# Substitutions in a nanobody against a heavy metal transport/detoxification protein

The target is a heavy metal transport/detoxification protein from Actinomycetes.

Target sequence: MLSSTPRTFIGSTTFTVTGMTCGHCQRAVAEEISAVDGVESVTVDPASGTVTVTADRPVDRADIAAAVDEAGYALVP

Starting nanobody, numbered sequentially rather than by an antibody scheme: QLQLVESGGGLVQAGGSMRLSCAASRNYPFSEEGWHRQAPGKQRELVAKIEGGRLEYADSVKGRFTISRDNTKNTVYLQMNSLKVEDTAVYYCAAVSADGLSWYWGQGTQVTVSS

The predicted pose of the binder on its target:
């Protein structure tokens, strides 16, 4: 299904990350996402395998996907 | 919400000193607090951190930089001495919540060391 979701976001957006099951991998994902310009904070929920990203400037969702991929994981569509 | 705000950056000549400050918008329990930097074309790297009362420094800054905390002001400092041109970067303060699940970052402050 083609999404009408905006390509960028500001404020808090939650992403589901496949395979993020340990503290080391959670830290790696959070650190890569934090390096994306505009990201203010990252909160991990280990129970759901999600990360909540808070942006104080417009951040492209593709940059979040690339950061997660750089850490060795993938976003769930 | 909780914010980290850096201050103290600017231009300094090689061999000089500078102190960076990172203020938290409210008193909050952190398990880690520290400083990272990113030079042009390089990845962000850890500079110094405080974790459980222990201090850790990157090898490139040992003996020149000192991290400290003022609990009464919710502020972490980075004292930078004997600055080198290679120290030129955007410096970010960072903190991890006590439960280890939230990472907070400031917006960064530019430090430029001229020869």
């Amino acid at each position: 299904m083609l999404s009408s979701t905006p390509r960028t976001f500001i404020g808090s957006t939650t992403f589901t990350v496949t395979g993020m099951t340990c503290g080391h991998c959670q830290r790696a994902v959070a650190e890569e996402i934090s390096a994306v310009d505009g990201v203010e904070s990252v909160t991990v929920d280990p129970a759901s395998g999600t990360v909540t990203v808070t942006a104080d400037r417009p951040v492209d969702r593709a940059d979040i996907a690339a950061a997660v991929d750089e850490a060795g994981y993938a976003l769930v569509p | 919400q909780l914010q980290l705000v850096e201050s103290g950056g600017g231009l300094v000549q090689a061999g000089g000193s500078m102190r960076l400050s990172c203020a938290a918008s409210r008193n909050y329990p952190f398990s880690e607090e520290g400083w990272h930097r990113q030079a042009p074309g390089k990845q962000r790297e850890l500079v110094a951190k405080i974790e459980g009362g222990r201090l850790e420094y990157a090898d490139s800054v040992k003996g020149r930089f000192t991290i400290s905390r003022d609990n009464t002001k919710n502020t972490v400092y980075l004292q930078m001495n004997s600055l080198k041109v290679e120290d030129t970067a955007v410096y970010y303060c960072a903190a991890v919540s006590a439960d280890g699940l939230s990472w907070y970052w400031g917006q960064g402050t530019q430090v430029t060391v001229s020869s």

All structures and binding outcomes here come from computation, not from experiment.

1. Is predicted binding gained or reduced with p.Leu101Gly in the binder's CDR3 loop? Greatly reduced. In the starting design, Leu101 rests against target Pro46 and forms a backbone hydrogen bond with target Val44. With glycine, no reliable binding pose emerges, plausibly because it removes the nonpolar contact and loosens the backbone.

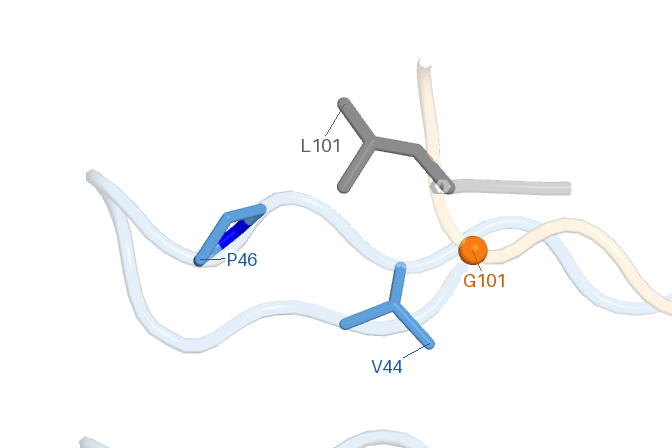
Binder p.Leu101Gly near target Val44 and Pro46, with the old side chain gray, the new residue orange and target residues blue. Only one of the repeated predictions is pictured each time, with dashes for its possible hydrogen bonds; the discussion ignores those that don't recur across predictions.

2. Judge the candidate with p.Ala98Gly and p.Ser102Thr, both in CDR3: does predicted binding drop? No, it holds about steady. Neither residue at 98 makes a lasting target contact. Thr102 keeps a hydroxyl and serine's hydrogen bond to target Thr43, though not its packing there. The starting design remains the current lead.

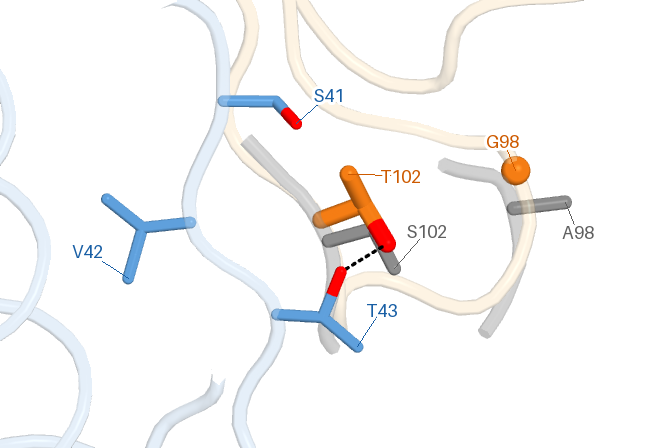
Binder p.Ala98Gly and p.Ser102Thr, with target Ser41, Val42 and Thr43.

3. What is the impact of p.Glu32Phe in CDR1 and p.Tyr104Trp in CDR3? Predicted binding strength increases. Glu32's salt bridge to target Arg27 disappears, and Phe32 makes no steady contact. Trp104, like tyrosine, lies against target Ser41. Binder Leu101 gains packing on target Gln26, Arg27 and Val44, while binder Trp103 and Trp105 lose packing on target Arg27 and Ser34, respectively, and binder Gln107 loses its hydrogen bond to target Asp56. Better seating of Leu101 may outweigh these losses, but neither substitution can be credited alone. Both carry forward in the current lead.

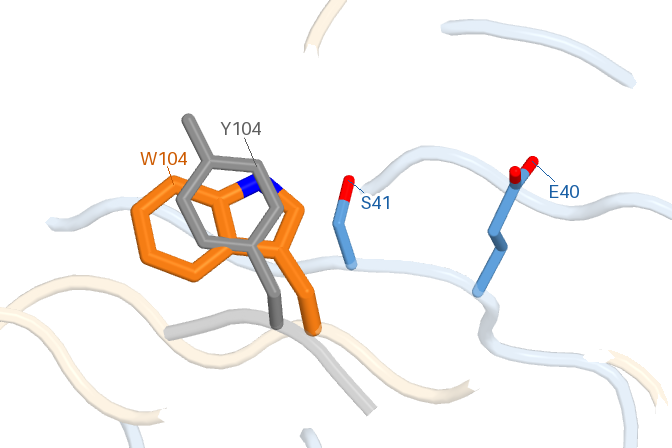
Binder p.Tyr104Trp beside target Glu40 and Ser41.

4. Does the candidate with p.Leu101Ile and p.Ser102Gln show enhanced predicted affinity over the current lead? No, sharply diminished. No convincing complex forms to preserve Leu101's packing or Ser102's hydrogen bond to target Thr43. Either altered branching at 101 or extra length at 102 could be responsible.

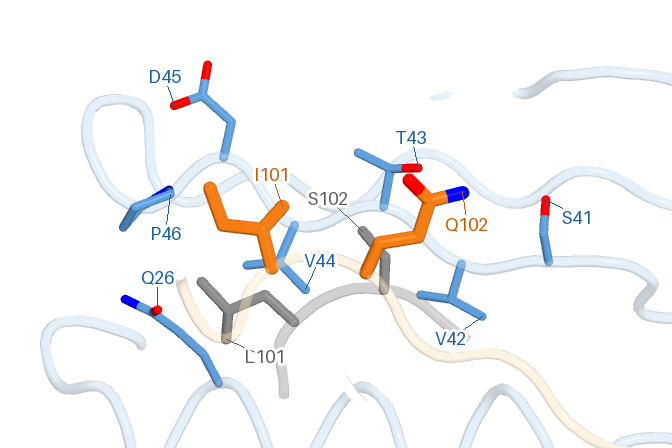
Binder p.Leu101Ile and p.Ser102Gln, with target Gln26, Thr43, Val44 and Pro46.

5. Does p.Trp104Leu do anything to predicted binding? Yes, it weakens it. Leucine still touches target Ser41, but binder residues 101, 102 and 103 lose packing on target Arg27, Thr43 and Val42, respectively. A broad aromatic ring may help seat this whole stretch.

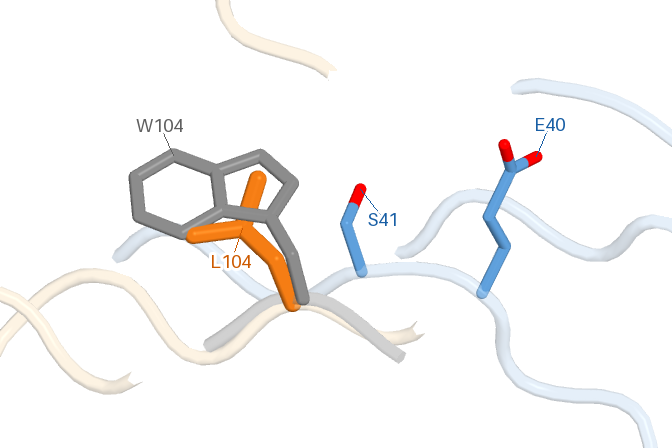
Binder p.Trp104Leu beside target Glu40 and Ser41.

6. Is modelled binding gained or reduced with p.Gly100Leu and p.Leu101Ile? Reduced, by a wide margin. In the current lead, CDR3's Gly100 only grazes target Arg27 and Ala30, next to the well-packed Leu101. The candidate has no dependable pose, so crowding at 100 cannot be separated from poor fit at 101.

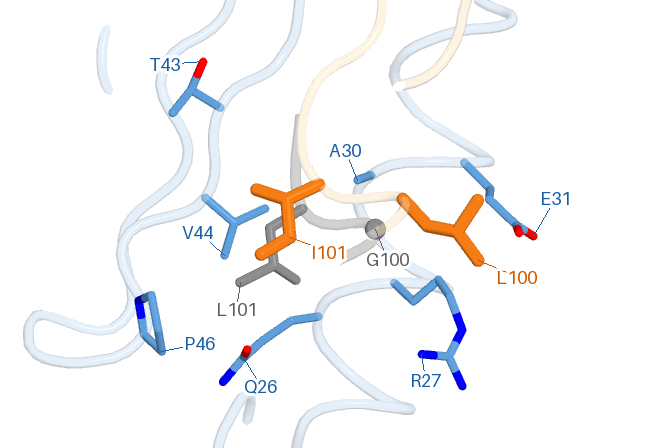
Binder p.Gly100Leu and p.Leu101Ile, with target Arg27, Ala30, Val44 and Pro46.

7. Judge p.Ser102Thr on its own: does predicted binding drop? Yes, steeply. Ser102 packs against and hydrogen-bonds to target Thr43, whereas the threonine candidate cannot be placed confidently. Its extra methyl group was tolerated in candidate 2, so the surrounding sequence seems to matter, although the contacts do not show why.

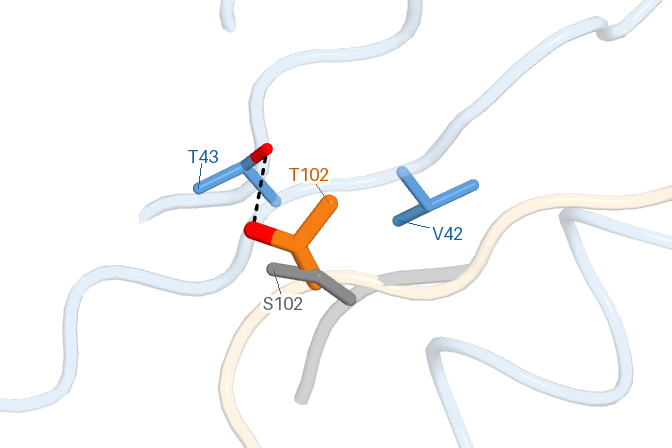
Binder p.Ser102Thr beside target Val42 and Thr43.

8. How do p.Gly100Asn and p.Leu101Met affect computed binding strength? It decreases greatly, leaving no trustworthy pose. Asparagine restricts the backbone more than glycine, and flexible methionine may not reproduce leucine's fit between the target's helix and strand. Their separate effects are unresolved.

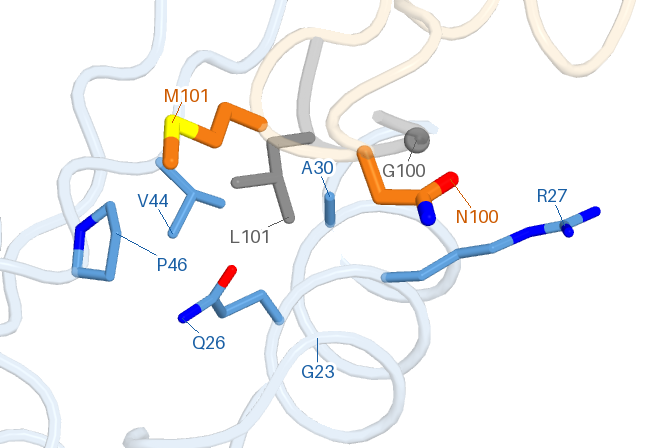
Binder p.Gly100Asn and p.Leu101Met, with target Gln26, Arg27, Val44 and Pro46.

9. Does p.Leu101Ile alone enhance predicted affinity over the current lead? No, it is greatly diminished. Leucine contacts target Gln26, Arg27, Val44 and Pro46, but its isomer yields no reliable complex. Isoleucine branches closer to the backbone, suggesting that shape matters here beyond hydrophobicity. This substitution could suffice to explain candidates 4 and 6.

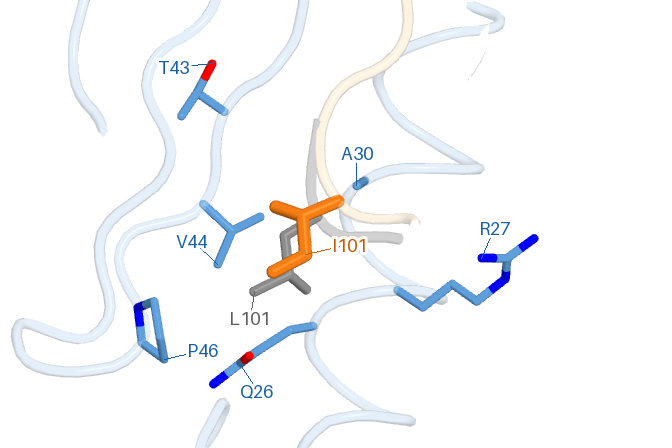
Binder p.Leu101Ile among target Gln26, Arg27, Val44 and Pro46.

10. Does p.Gly100Glu change predicted binding at all? Yes, it weakens it severely. Where glycine hardly reaches target Arg27, glutamate packs against it and forms a salt bridge. However, binder Leu101 loses its packing on that arginine, and binder Trp103 its packing on target Val42. The new charge pair appears to cost more than it supplies.

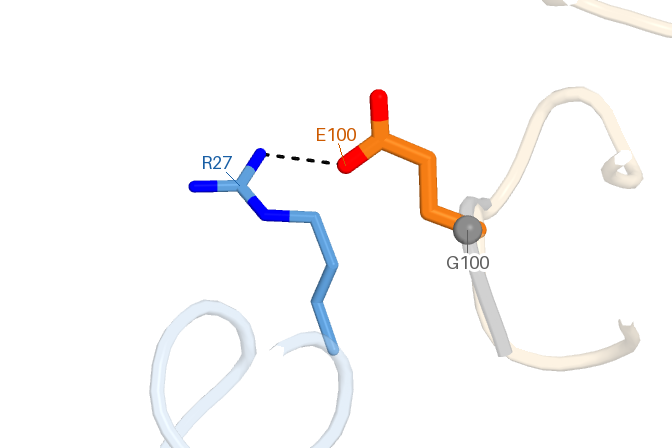
Binder p.Gly100Glu beside target Arg27.

11. Is expected binding gained or reduced with p.Leu101Arg? Heavily reduced. Leucine's packing gives way to an uncertain pose. A long, positively charged side chain probably suits neither the nonpolar target Val44 and Pro46 nor the like charge of target Arg27.

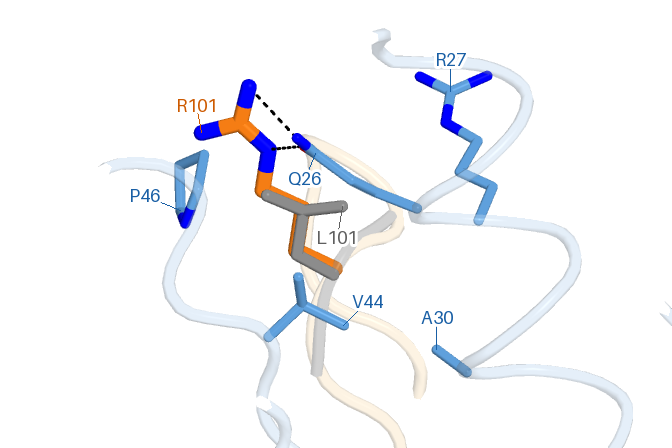
Binder p.Leu101Arg among target Gln26, Arg27, Val44 and Pro46.

12. Judge p.Trp103Ile in CDR3: does predicted binding drop? No, it climbs. Isoleucine retains tryptophan's packing on target Ala30, Glu31, Ser34 and Val42, and the backbone hydrogen bond to that valine. Binder framework residue Trp105 gains packing on target Glu40. The smaller hydrophobic side chain may let this stretch settle more closely. This candidate becomes the current lead.

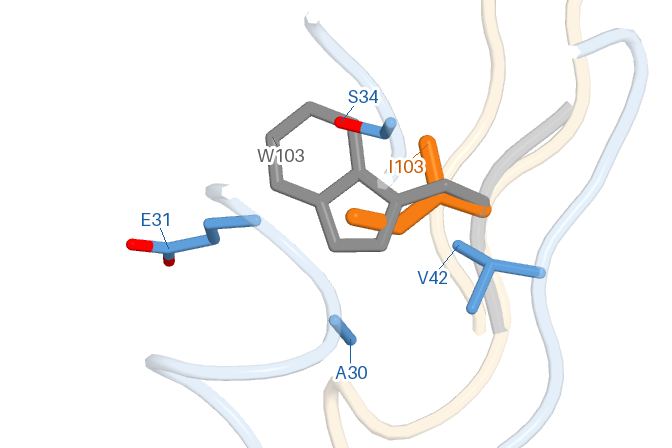
Binder p.Trp103Ile among target Ala30, Glu31, Ser34 and Val42.

13. What impact do p.Ile103Phe and p.Trp104Tyr have on modelled binding strength? It decreases. Phe103 keeps the backbone hydrogen bond but trades packing on target Val42 for target Arg27, while Tyr104 still meets target Ser41. The shifted packing, the smaller ring at 104, or both may account for the decline.

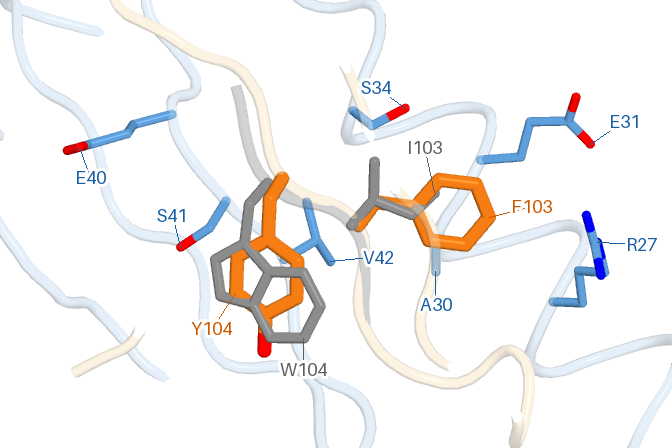
Binder p.Ile103Phe and p.Trp104Tyr, with target Arg27, Ser34, Ser41 and Val42.

14. Does p.Ile103Thr give higher predicted affinity than the current lead? No, far lower, and no credible pose remains. Threonine branches like isoleucine but is smaller and polar, probably a poor match for target Ala30 and Val42.

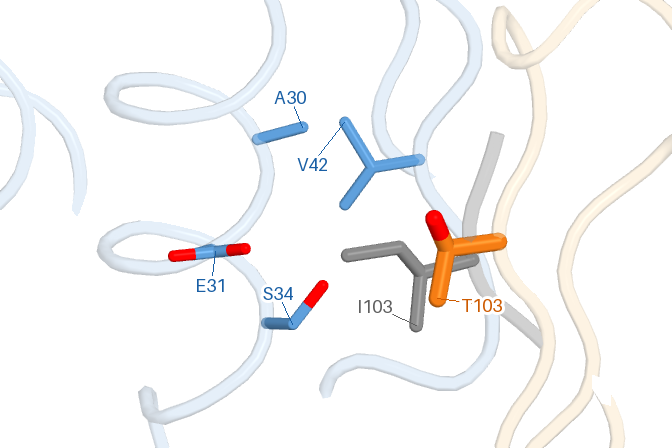
Binder p.Ile103Thr among target Ala30, Glu31, Ser34 and Val42.

15. Do p.Ser102Thr and p.Trp104Tyr do anything to computed binding? Yes, they weaken it drastically. The current lead touches target Thr43 and Ser41 through these positions, but the candidate finds no settled pose. Restoring the Tyr104 of candidate 2 is thus not enough to make Thr102 acceptable.

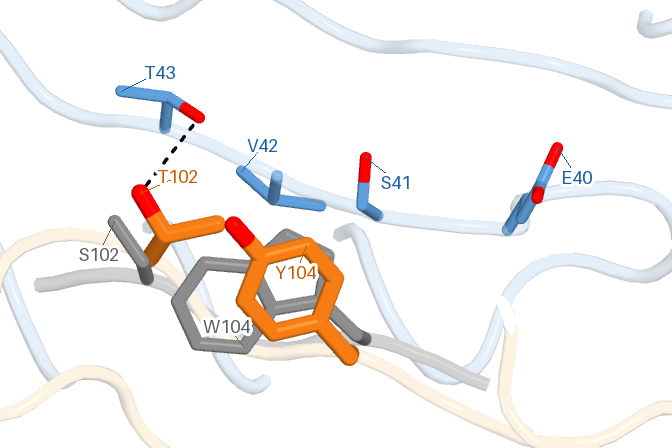
Binder p.Ser102Thr and p.Trp104Tyr along target Glu40 to Thr43.

16. Is predicted binding gained or reduced with p.Asp99Gln and p.Trp104His? Much reduced. CDR3's Asp99 only brushes target Arg27, and Trp104 rests on target Ser41; their replacements leave the complex ill-defined. Losing a negative charge near the arginine or shrinking the ring could each contribute.

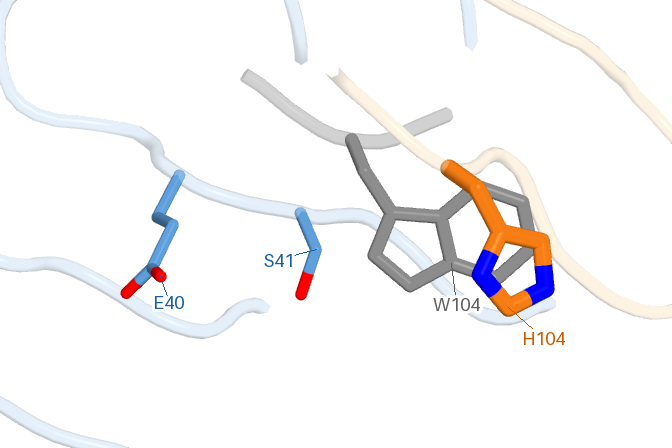
Binder p.Trp104His beside target Glu40 and Ser41.

17. Judge p.Ile103Leu: does modelled binding drop? Yes, it drops. Leucine keeps the backbone hydrogen bond and the contacts with target Ala30, Glu31 and Ser34, but stops packing against target Val42. That loss may explain the decline, even though binder framework Arg44 no longer sits near the like-charged target Arg57.

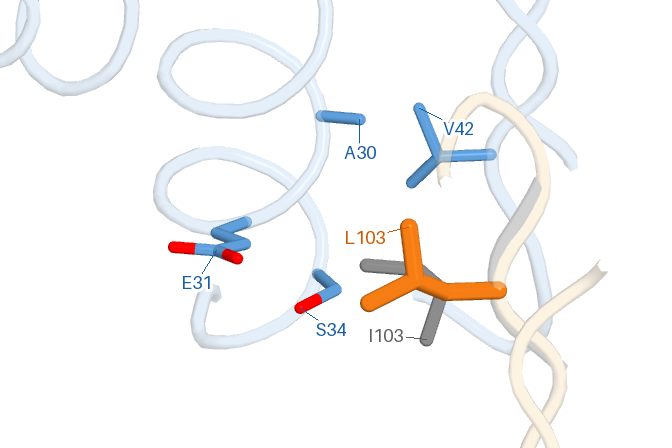
Binder p.Ile103Leu among target Ala30, Glu31, Ser34 and Val42.

18. What do p.Gly100Ala and p.Ile103Val do to predicted binding strength? It decreases. Ala100 packs against target Arg27, which glycine only skims. The shorter Val103 holds target Ser34 and Val42 but loses Ala30 and Glu31. Reduced helix coverage is a plausible cause, though alanine may contribute.

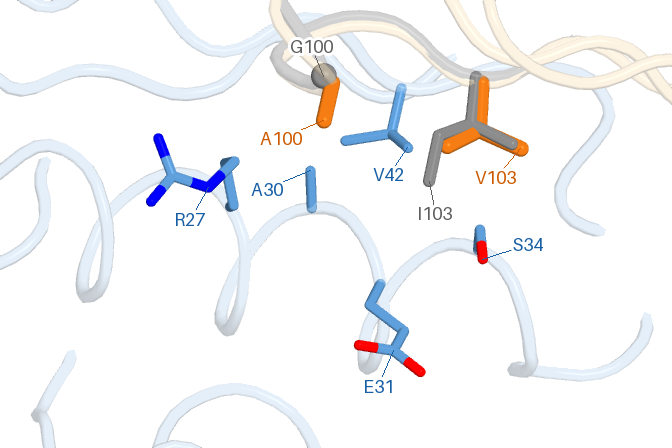
Binder p.Gly100Ala and p.Ile103Val, with target Arg27, Ala30, Glu31, Ser34 and Val42.

The best design overall is candidate 12, carrying p.Glu32Phe, p.Trp103Ile and p.Tyr104Trp. Its predicted binding is far better than the starting design's, with moderate confidence in the modelled interface.

Its sequence: QLQLVESGGGLVQAGGSMRLSCAASRNYPFSFEGWHRQAPGKQRELVAKIEGGRLEYADSVKGRFTISRDNTKNTVYLQMNSLKVEDTAVYYCAAVSADGLSIWWGQGTQVTVSS

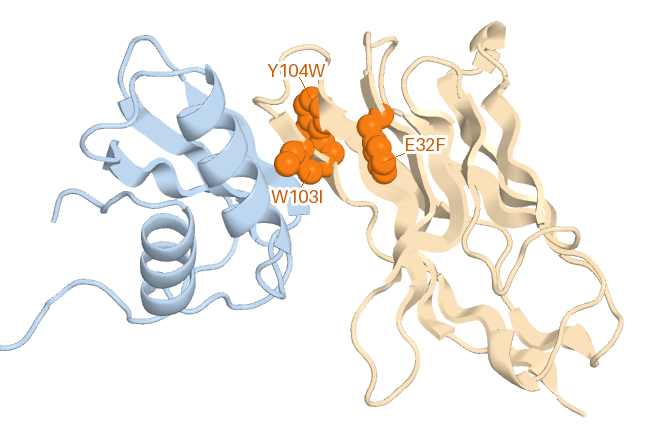
The final complex, with the target pale blue, the binder pale orange and side chains that differ from the start as orange spheres.

The predictions favor a binder that pairs with the target's strand, with backbone hydrogen bonds from binder residues 101, 103 and 105 to target Val44, Val42 and Glu40, respectively. Leucine at 101 and isoleucine at 103 bridge that strand and the neighboring helix, and neither does as well as its isomer does at the other position: each site prefers its own hydrophobic shape. Position 102 favors a small serine hydrogen-bonded to target Thr43, and 104 a broad tryptophan over target Ser41. Binder Trp105, never varied, packs against target Glu40 and hydrogen-bonds to the backbone of target Ser34. The separate contribution of binder Phe32 is unknown.

The predictions also favor keeping glycine at binder position 100. They disfavor replacing Leu101, enlarging Ser102, making 103 polar, shrinking Trp104, and gaining a salt bridge to target Arg27 at the expense of neighboring packing.